The surface this binder covers is made of two helical stretches, the loops that follow them, and a little of a neighbouring strand. It belongs to our target, a DUF4936 family protein from Leeia, and we approach it with a 94-residue minibinder.

Here is the target: MSLSLYVYYKVAPTEQAALWPAVQQLQACLTALCQRFELQHRCDDASTWMECYLGITDRDAFQQHMQAALQSIPQPWPARHEEWFTPLDFPQQR

And the starting binder: MSFEEQIEEIIEFLEENIKKKKELKSQIKQFFTLLNMAKENENNPEMQRKLIKSLIRLVEVLLDQYEDEEIQEFLEELEEKIEELEEIFEEETQ

Every structure and outcome here reflects a computer's prediction of the interface, not an experiment.

At the start, the binder's third helix lies along the target from P21 to A32, while its second helix reaches across to the target's H65 and S72. Each trial mutates the best design so far and is compared with it.

## Trial 1: Positions 30 and 58

We begin with Q30P+L58I, and the predicted loss is large. The binder's Q30 rests against the target's C29 and hydrogen-bonds to S72, while its L58 lies over the target's Q25, A28 and C29. The mutant has no reliable placement. Proline disrupts helices and isoleucine branches close to the backbone, so either could be responsible.

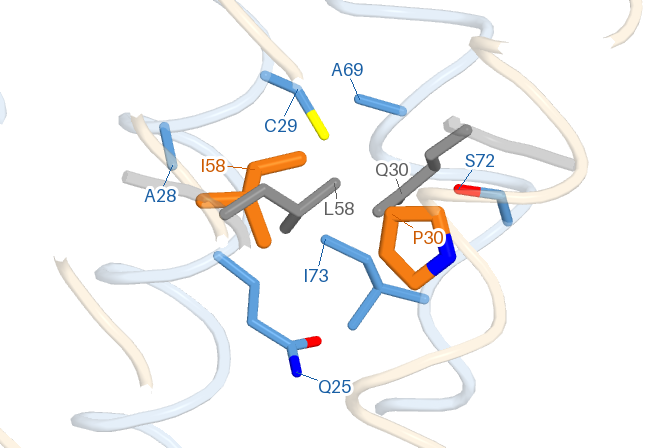
Q30P+L58I near the target's Q25, A28, C29 and S72, with old side chains in gray, new ones in orange and target residues in blue. In every panel, a dashed line is a polar contact in that particular model; the text counts only contacts that most of the models share.

## Trial 2: Positions 21, 30 and 57

With K21L+Q30L+R57F, computed binding goes up. The binder's L30 trades a hydrogen bond for packing against the target's C29, A69 and S72. Its F57 keeps arginine's neighbours, the target's A28, T31 and F37, but no longer hydrogen-bonds to T31. Binder position 21 makes no consistent contact before or after, and the binder's Q65 gains a hydrogen bond to the target's Q24. Greasy side chains plausibly suit these largely nonpolar patches, though we cannot divide the credit. All three mutations carry forward.

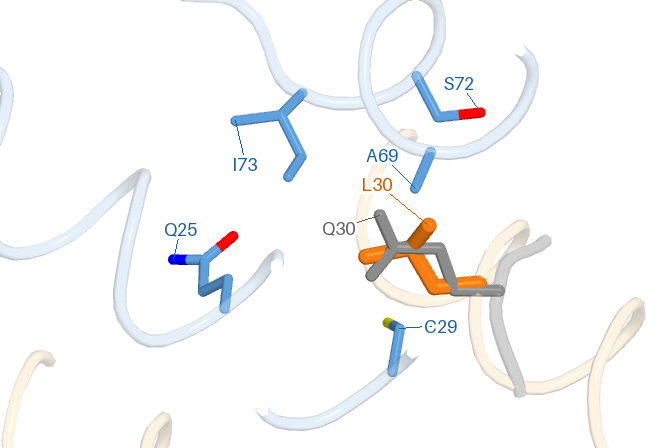
Q30L beside the target's C29, A69, S72 and I73.

## Trial 3: Positions 57, 61 and 65

F57M+V61T+Q65N is expected to be a much weaker binder. Beforehand, the binder's V61 sits against the target's Q24 and Q25, and its Q65 hydrogen-bonds to both and to the backbone of P21. Afterwards, no dependable pose emerges. Threonine adds polarity and asparagine shortens the reach, either of which might unsettle this end of the helix.

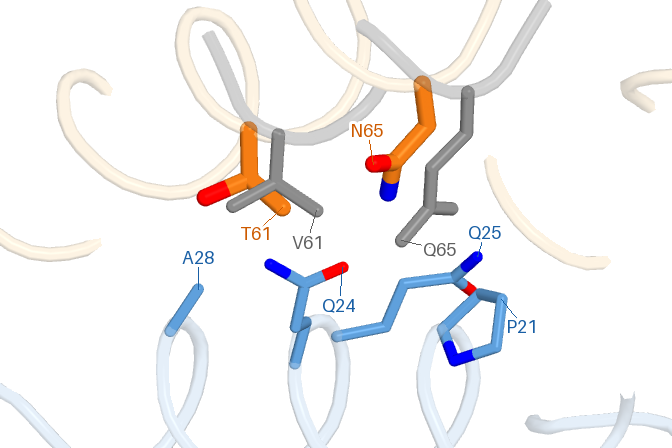
Q65N and V61T near the target's P21, Q24 and Q25.

## Trial 4: Positions 37, 54 and 57

Next, M37Q+S54M+F57W brings a steep predicted loss. The binder's M37 touches the target's L33 and H65, and its small S54 hydrogen-bonds to the backbone of the target's A28. The mutant cannot be placed with confidence. Enlarging both 54 and 57, a helical turn apart, may crowd a close approach.

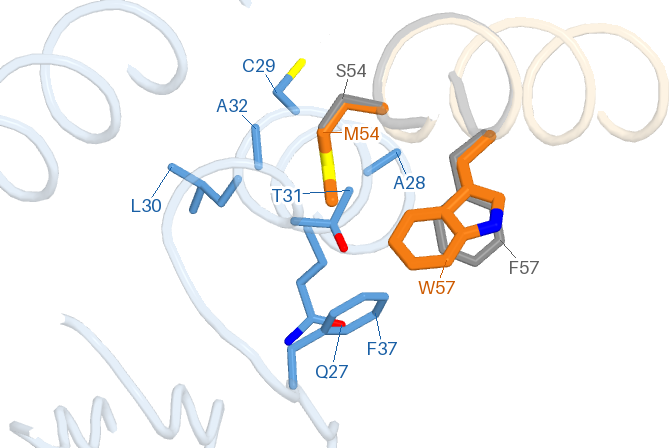
S54M and F57W, laid onto the earlier design's pose, near the target's A28, T31 and F37.

## Trial 5: Positions 33 and 54

For T33N+S54L, computed binding falls sharply. The binder's T33 only grazes the target's H65, whereas S54 has that bond to the A28 backbone. Again the pose is uncertain. Like methionine, leucine adds bulk and removes serine's hydroxyl, which casts suspicion on position 54 without isolating it.

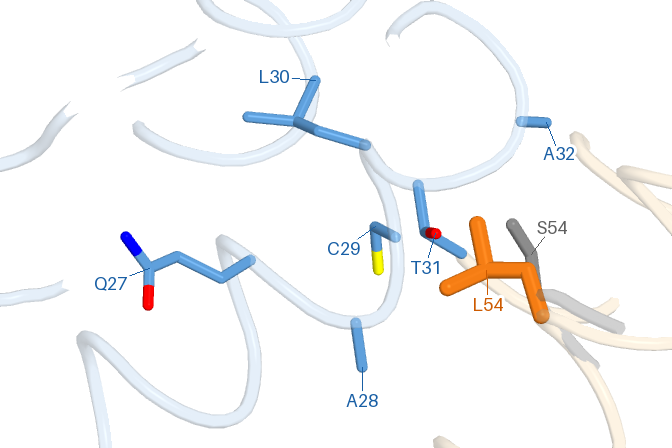
S54L, laid onto the earlier design's pose, near the target's A28, C29 and A32.

## Trial 6: Position 50

K50M on its own gives a large predicted loss. Methionine lies against the target's A32 just as lysine does, but the charge is gone, and the binder's S54 loses its bond to the target's A28 backbone. Perhaps the helix seats differently.

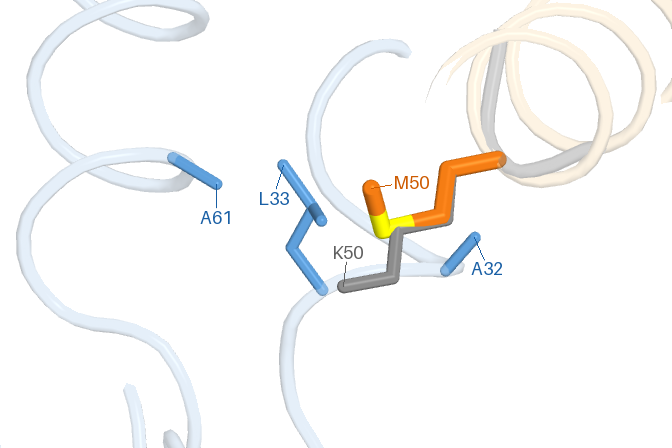
K50M near the target's A32 and L33, with the old binder laid onto the new pose.

## Trial 7: Position 47

With M47W, we expect a far weaker binder. Methionine contacts the target's L33, and tryptophan extends that contact to A32. Yet the bond from the binder's S54 to the target's A28 disappears again. The big ring may nudge the helix out of place, so touching more of the target need not help.

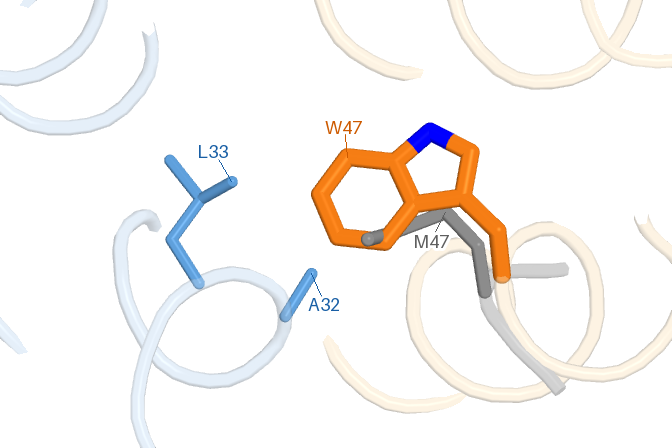
M47W beside the target's A32 and L33.

## Trial 8: Position 27

Computed binding drops a long way with Q27E. The binder's Q27 leans on the target's Q25 and hydrogen-bonds to it; with glutamate, there is no trustworthy pose. The shape hardly changes, so the likely trouble is the new negative charge or the loss of the amide's hydrogen-bond donor.

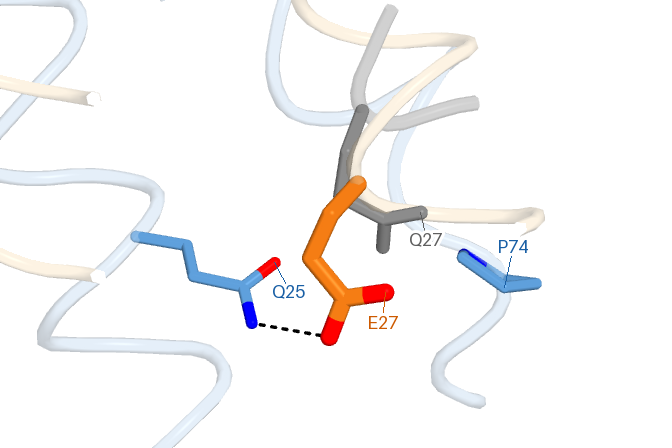
Q27E near the target's Q25 and P74.

## Trial 9: Positions 50, 61 and 65

K50N+V61I+Q65E also comes out as a heavy predicted loss. These positions meet the target at A32 and around P21, Q24 and Q25, and the mutant finds no convincing placement. Glutamate cannot donate a hydrogen bond to P21's backbone carbonyl as glutamine can, but the shorter residue at 50 or the larger one at 61 may matter too.

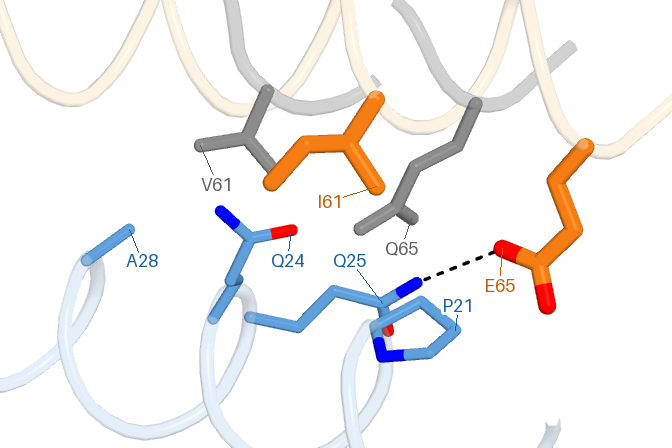
Q65E and V61I near the target's P21, Q24 and Q25.

## Trial 10: Positions 26, 27 and 62

S26T+Q27N+L62Y is expected to bind much more weakly. The binder's S26 hydrogen-bonds to the backbone of the target's S72 and touches P74, while its Q27 and L62 both meet the target's Q25. The new pose is unreliable. Shortening one partner of Q25 while enlarging another could spoil the fit.

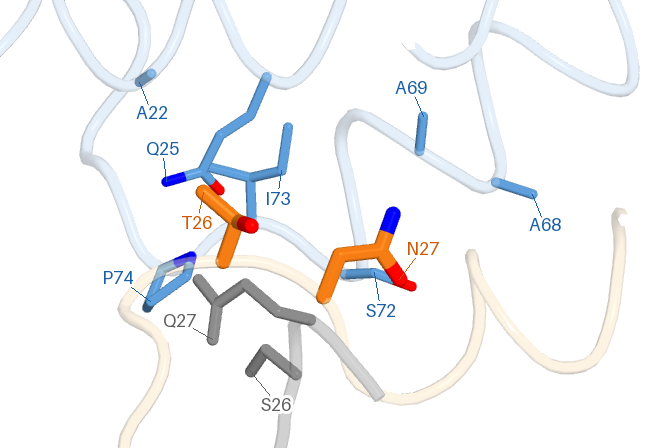
Q27N and S26T, laid onto the earlier design's pose, near the target's Q25, S72 and P74.

## Trial 11: Position 26

S26A leaves computed binding about where it is. Alanine gives up the bond to the target's S72 backbone but still touches P74, suggesting that this hydrogen bond is dispensable. The best design so far keeps its serine.

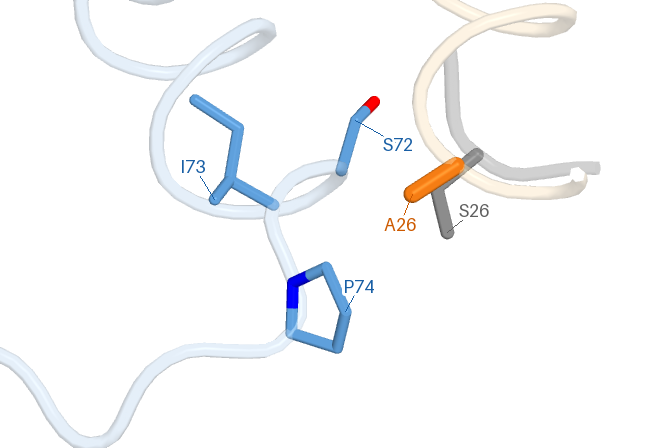
S26A beside the target's S72, I73 and P74.

## Trial 12: Position 50

K50R delivers a predicted gain. Arginine keeps lysine's contact with the target's A32 and adds hydrogen bonds to the backbone of A32 and C34. Its long side chain ends in a spread of donors, which seems well suited to the carbonyls of this loop. We carry R50 forward.

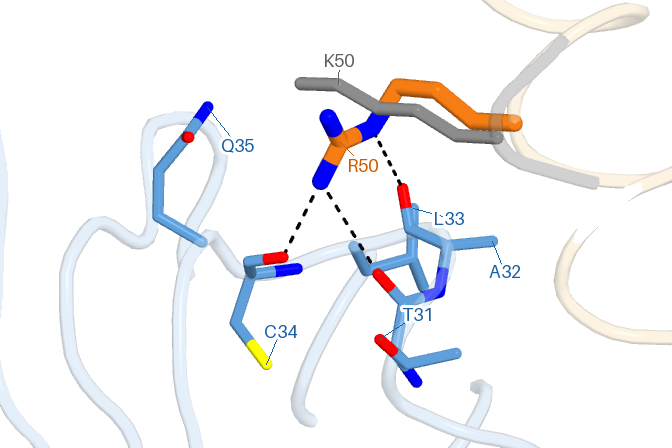
K50R beside the target's A32, L33 and C34.

## Trial 13: Positions 37, 50 and 57

With M37Y+R50E+F57M, predicted binding is essentially unchanged. The binder's Y37 contacts the target's L33 as well as H65, and M57 keeps phenylalanine's contacts with the target's A28 and F37. E50 stays against the target's A32 but loses the backbone bonds. Elsewhere, the binder's L34 reaches the target's C29, while its Q27 stops packing against Q25. Gains and losses may be cancelling, and we keep none of these mutations.

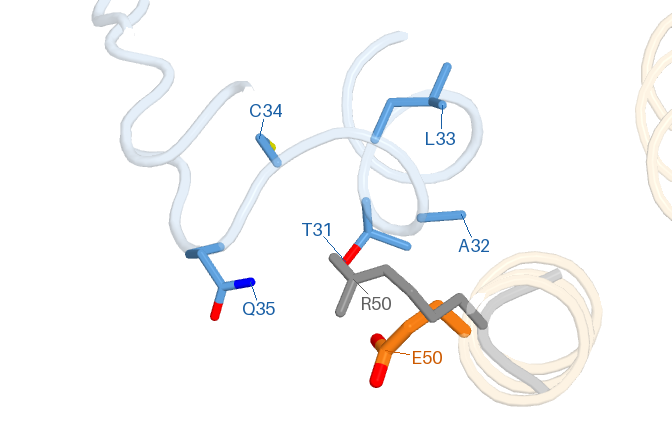
R50E near the target's A32, L33 and C34.

## Trial 14: Position 65

Q65T sends computed binding far down. The binder's glutamine bonds to the target's Q24, Q25 and P21 backbone; with threonine, the binder has no credible pose. A short, branched side chain probably cannot span that site. This time the mutation is alone, so we can point to position 65 itself.

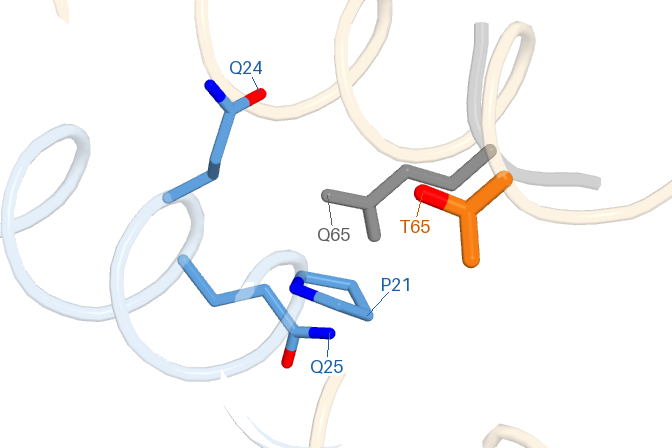
Q65T near the target's P21, Q24 and Q25.

## Trial 15: Position 50

For R50Q, the predicted loss is severe. Glutamine still touches the target's A32, but arginine's bonds to the A32 and C34 backbone are gone. A new bond from the binder's S54 to the A32 backbone apparently does not compensate. Lysine and glutamate lack arginine's bonds too, so those bonds are unlikely to be the whole explanation.

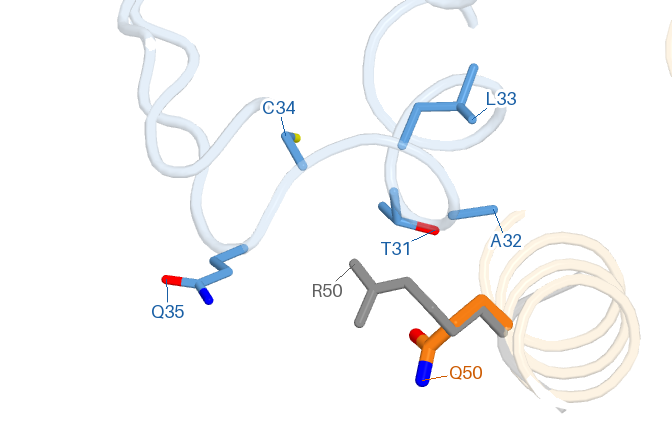
R50Q near the target's A32, L33 and C34.

## Trial 16: Position 57

F57M by itself is expected to be a stronger binder. In the best design so far, phenylalanine contacts the target's A28 and F37; methionine reaches T31 as well, although the binder's R50 loses its bond to the target's C34. A flexible nonpolar chain may follow this surface better than a rigid ring. M57 carries forward, and its companions in trials 3 and 13 may have masked its benefit.

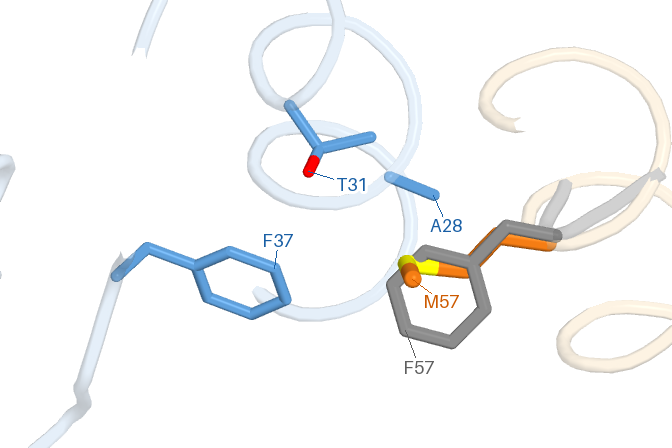
F57M beside the target's A28, T31 and F37.

## Trial 17: Positions 33 and 51

Computed binding rises with T33L+L51F. Where threonine just brushes the target's H65, leucine settles against H65, A68 and A69. Phenylalanine at 51 extends leucine's contact with the target's A32 to L33 and H65. The binder's L34 picks up the target's C29, while its M37, M47 and L58 lose contact with the target's H65, L33 and C29, respectively. Together, the larger nonpolar side chains appear to fill the space between the target's helices better. We keep both.

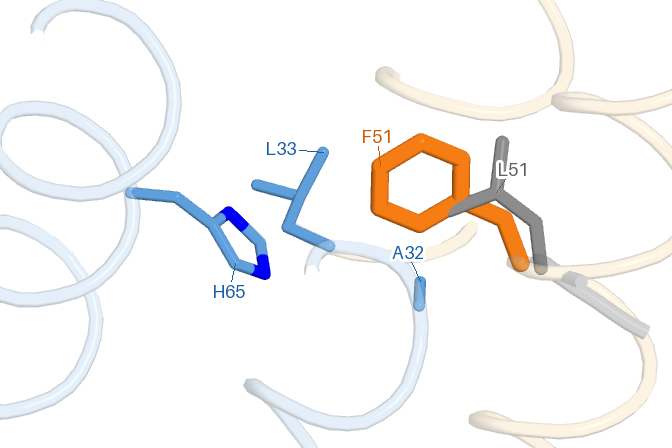
L51F beside the target's A32, L33 and H65.

## Trial 18: Position 50

R50V produces a large predicted loss. Here arginine simply lies against the target's A32, and so does valine, though the binder's F51 loses touch with the target's L33. Valine is short, uncharged and less comfortable in a helix, but the contacts do little to explain so large a drop.

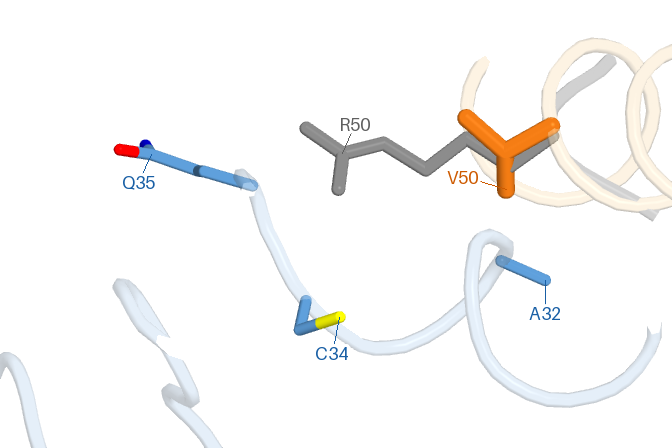
R50V near the target's A32, C34 and Q35.

## What this target wants

The best design overall comes from trial 17 and carries K21L+Q30L+T33L+K50R+L51F+R57M. It is expected to be a much stronger binder than our starting point, and its interface is predicted with confidence.

Its sequence is: MSFEEQIEEIIEFLEENIKKLKELKSQIKLFFLLLNMAKENENNPEMQRRFIKSLIMLVEVLLDQYEDEEIQEFLEELEEKIEELEEIFEEETQ

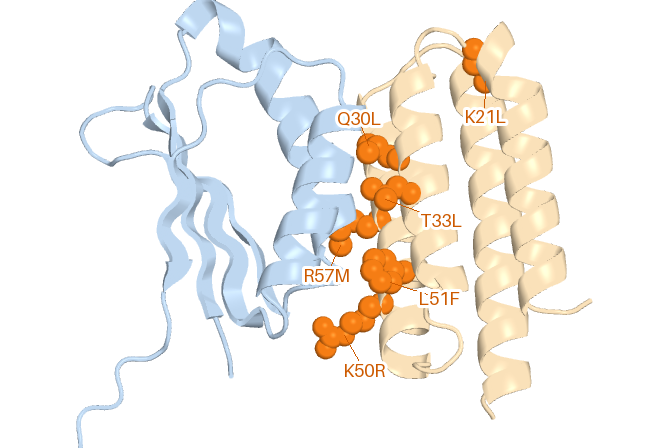
The final complex, with the target in pale blue, the binder in pale orange and side chains that differ from the start as orange spheres.

So what do the predictions favor? First, a nonpolar centre. The binder's L30, L33, L34 and F51 cover the target's C29, A32, L33, H65, A68 and A69, though the mutations here were only tested in groups. At binder position 57, methionine is preferred to phenylalanine against the target's A28, T31 and F37.

Second, they favor glutamine at binder positions 27 and 65, hydrogen-bonding to the target's Q25 and, from 65, to the P21 backbone. The binder's L58, V61 and L62 pack around that same Q25, and its small S54 bonds to the backbone of the target's A28 and C29. Every variant that changes these four fares poorly, although always with other mutations present. Binder position 26 accepts serine or alanine.

Third, they favor arginine at binder position 50, ahead of lysine, even though its backbone bonds do not persist in the final model. Glutamate is tolerated in one combination, so positive charge may not be essential.

Finally, the predictions argue against methionine, glutamine or valine at binder position 50, tryptophan at 47, glutamate at 27 and threonine at 65. More tentatively, they discourage bulk at 54 and proline within the contacting helices.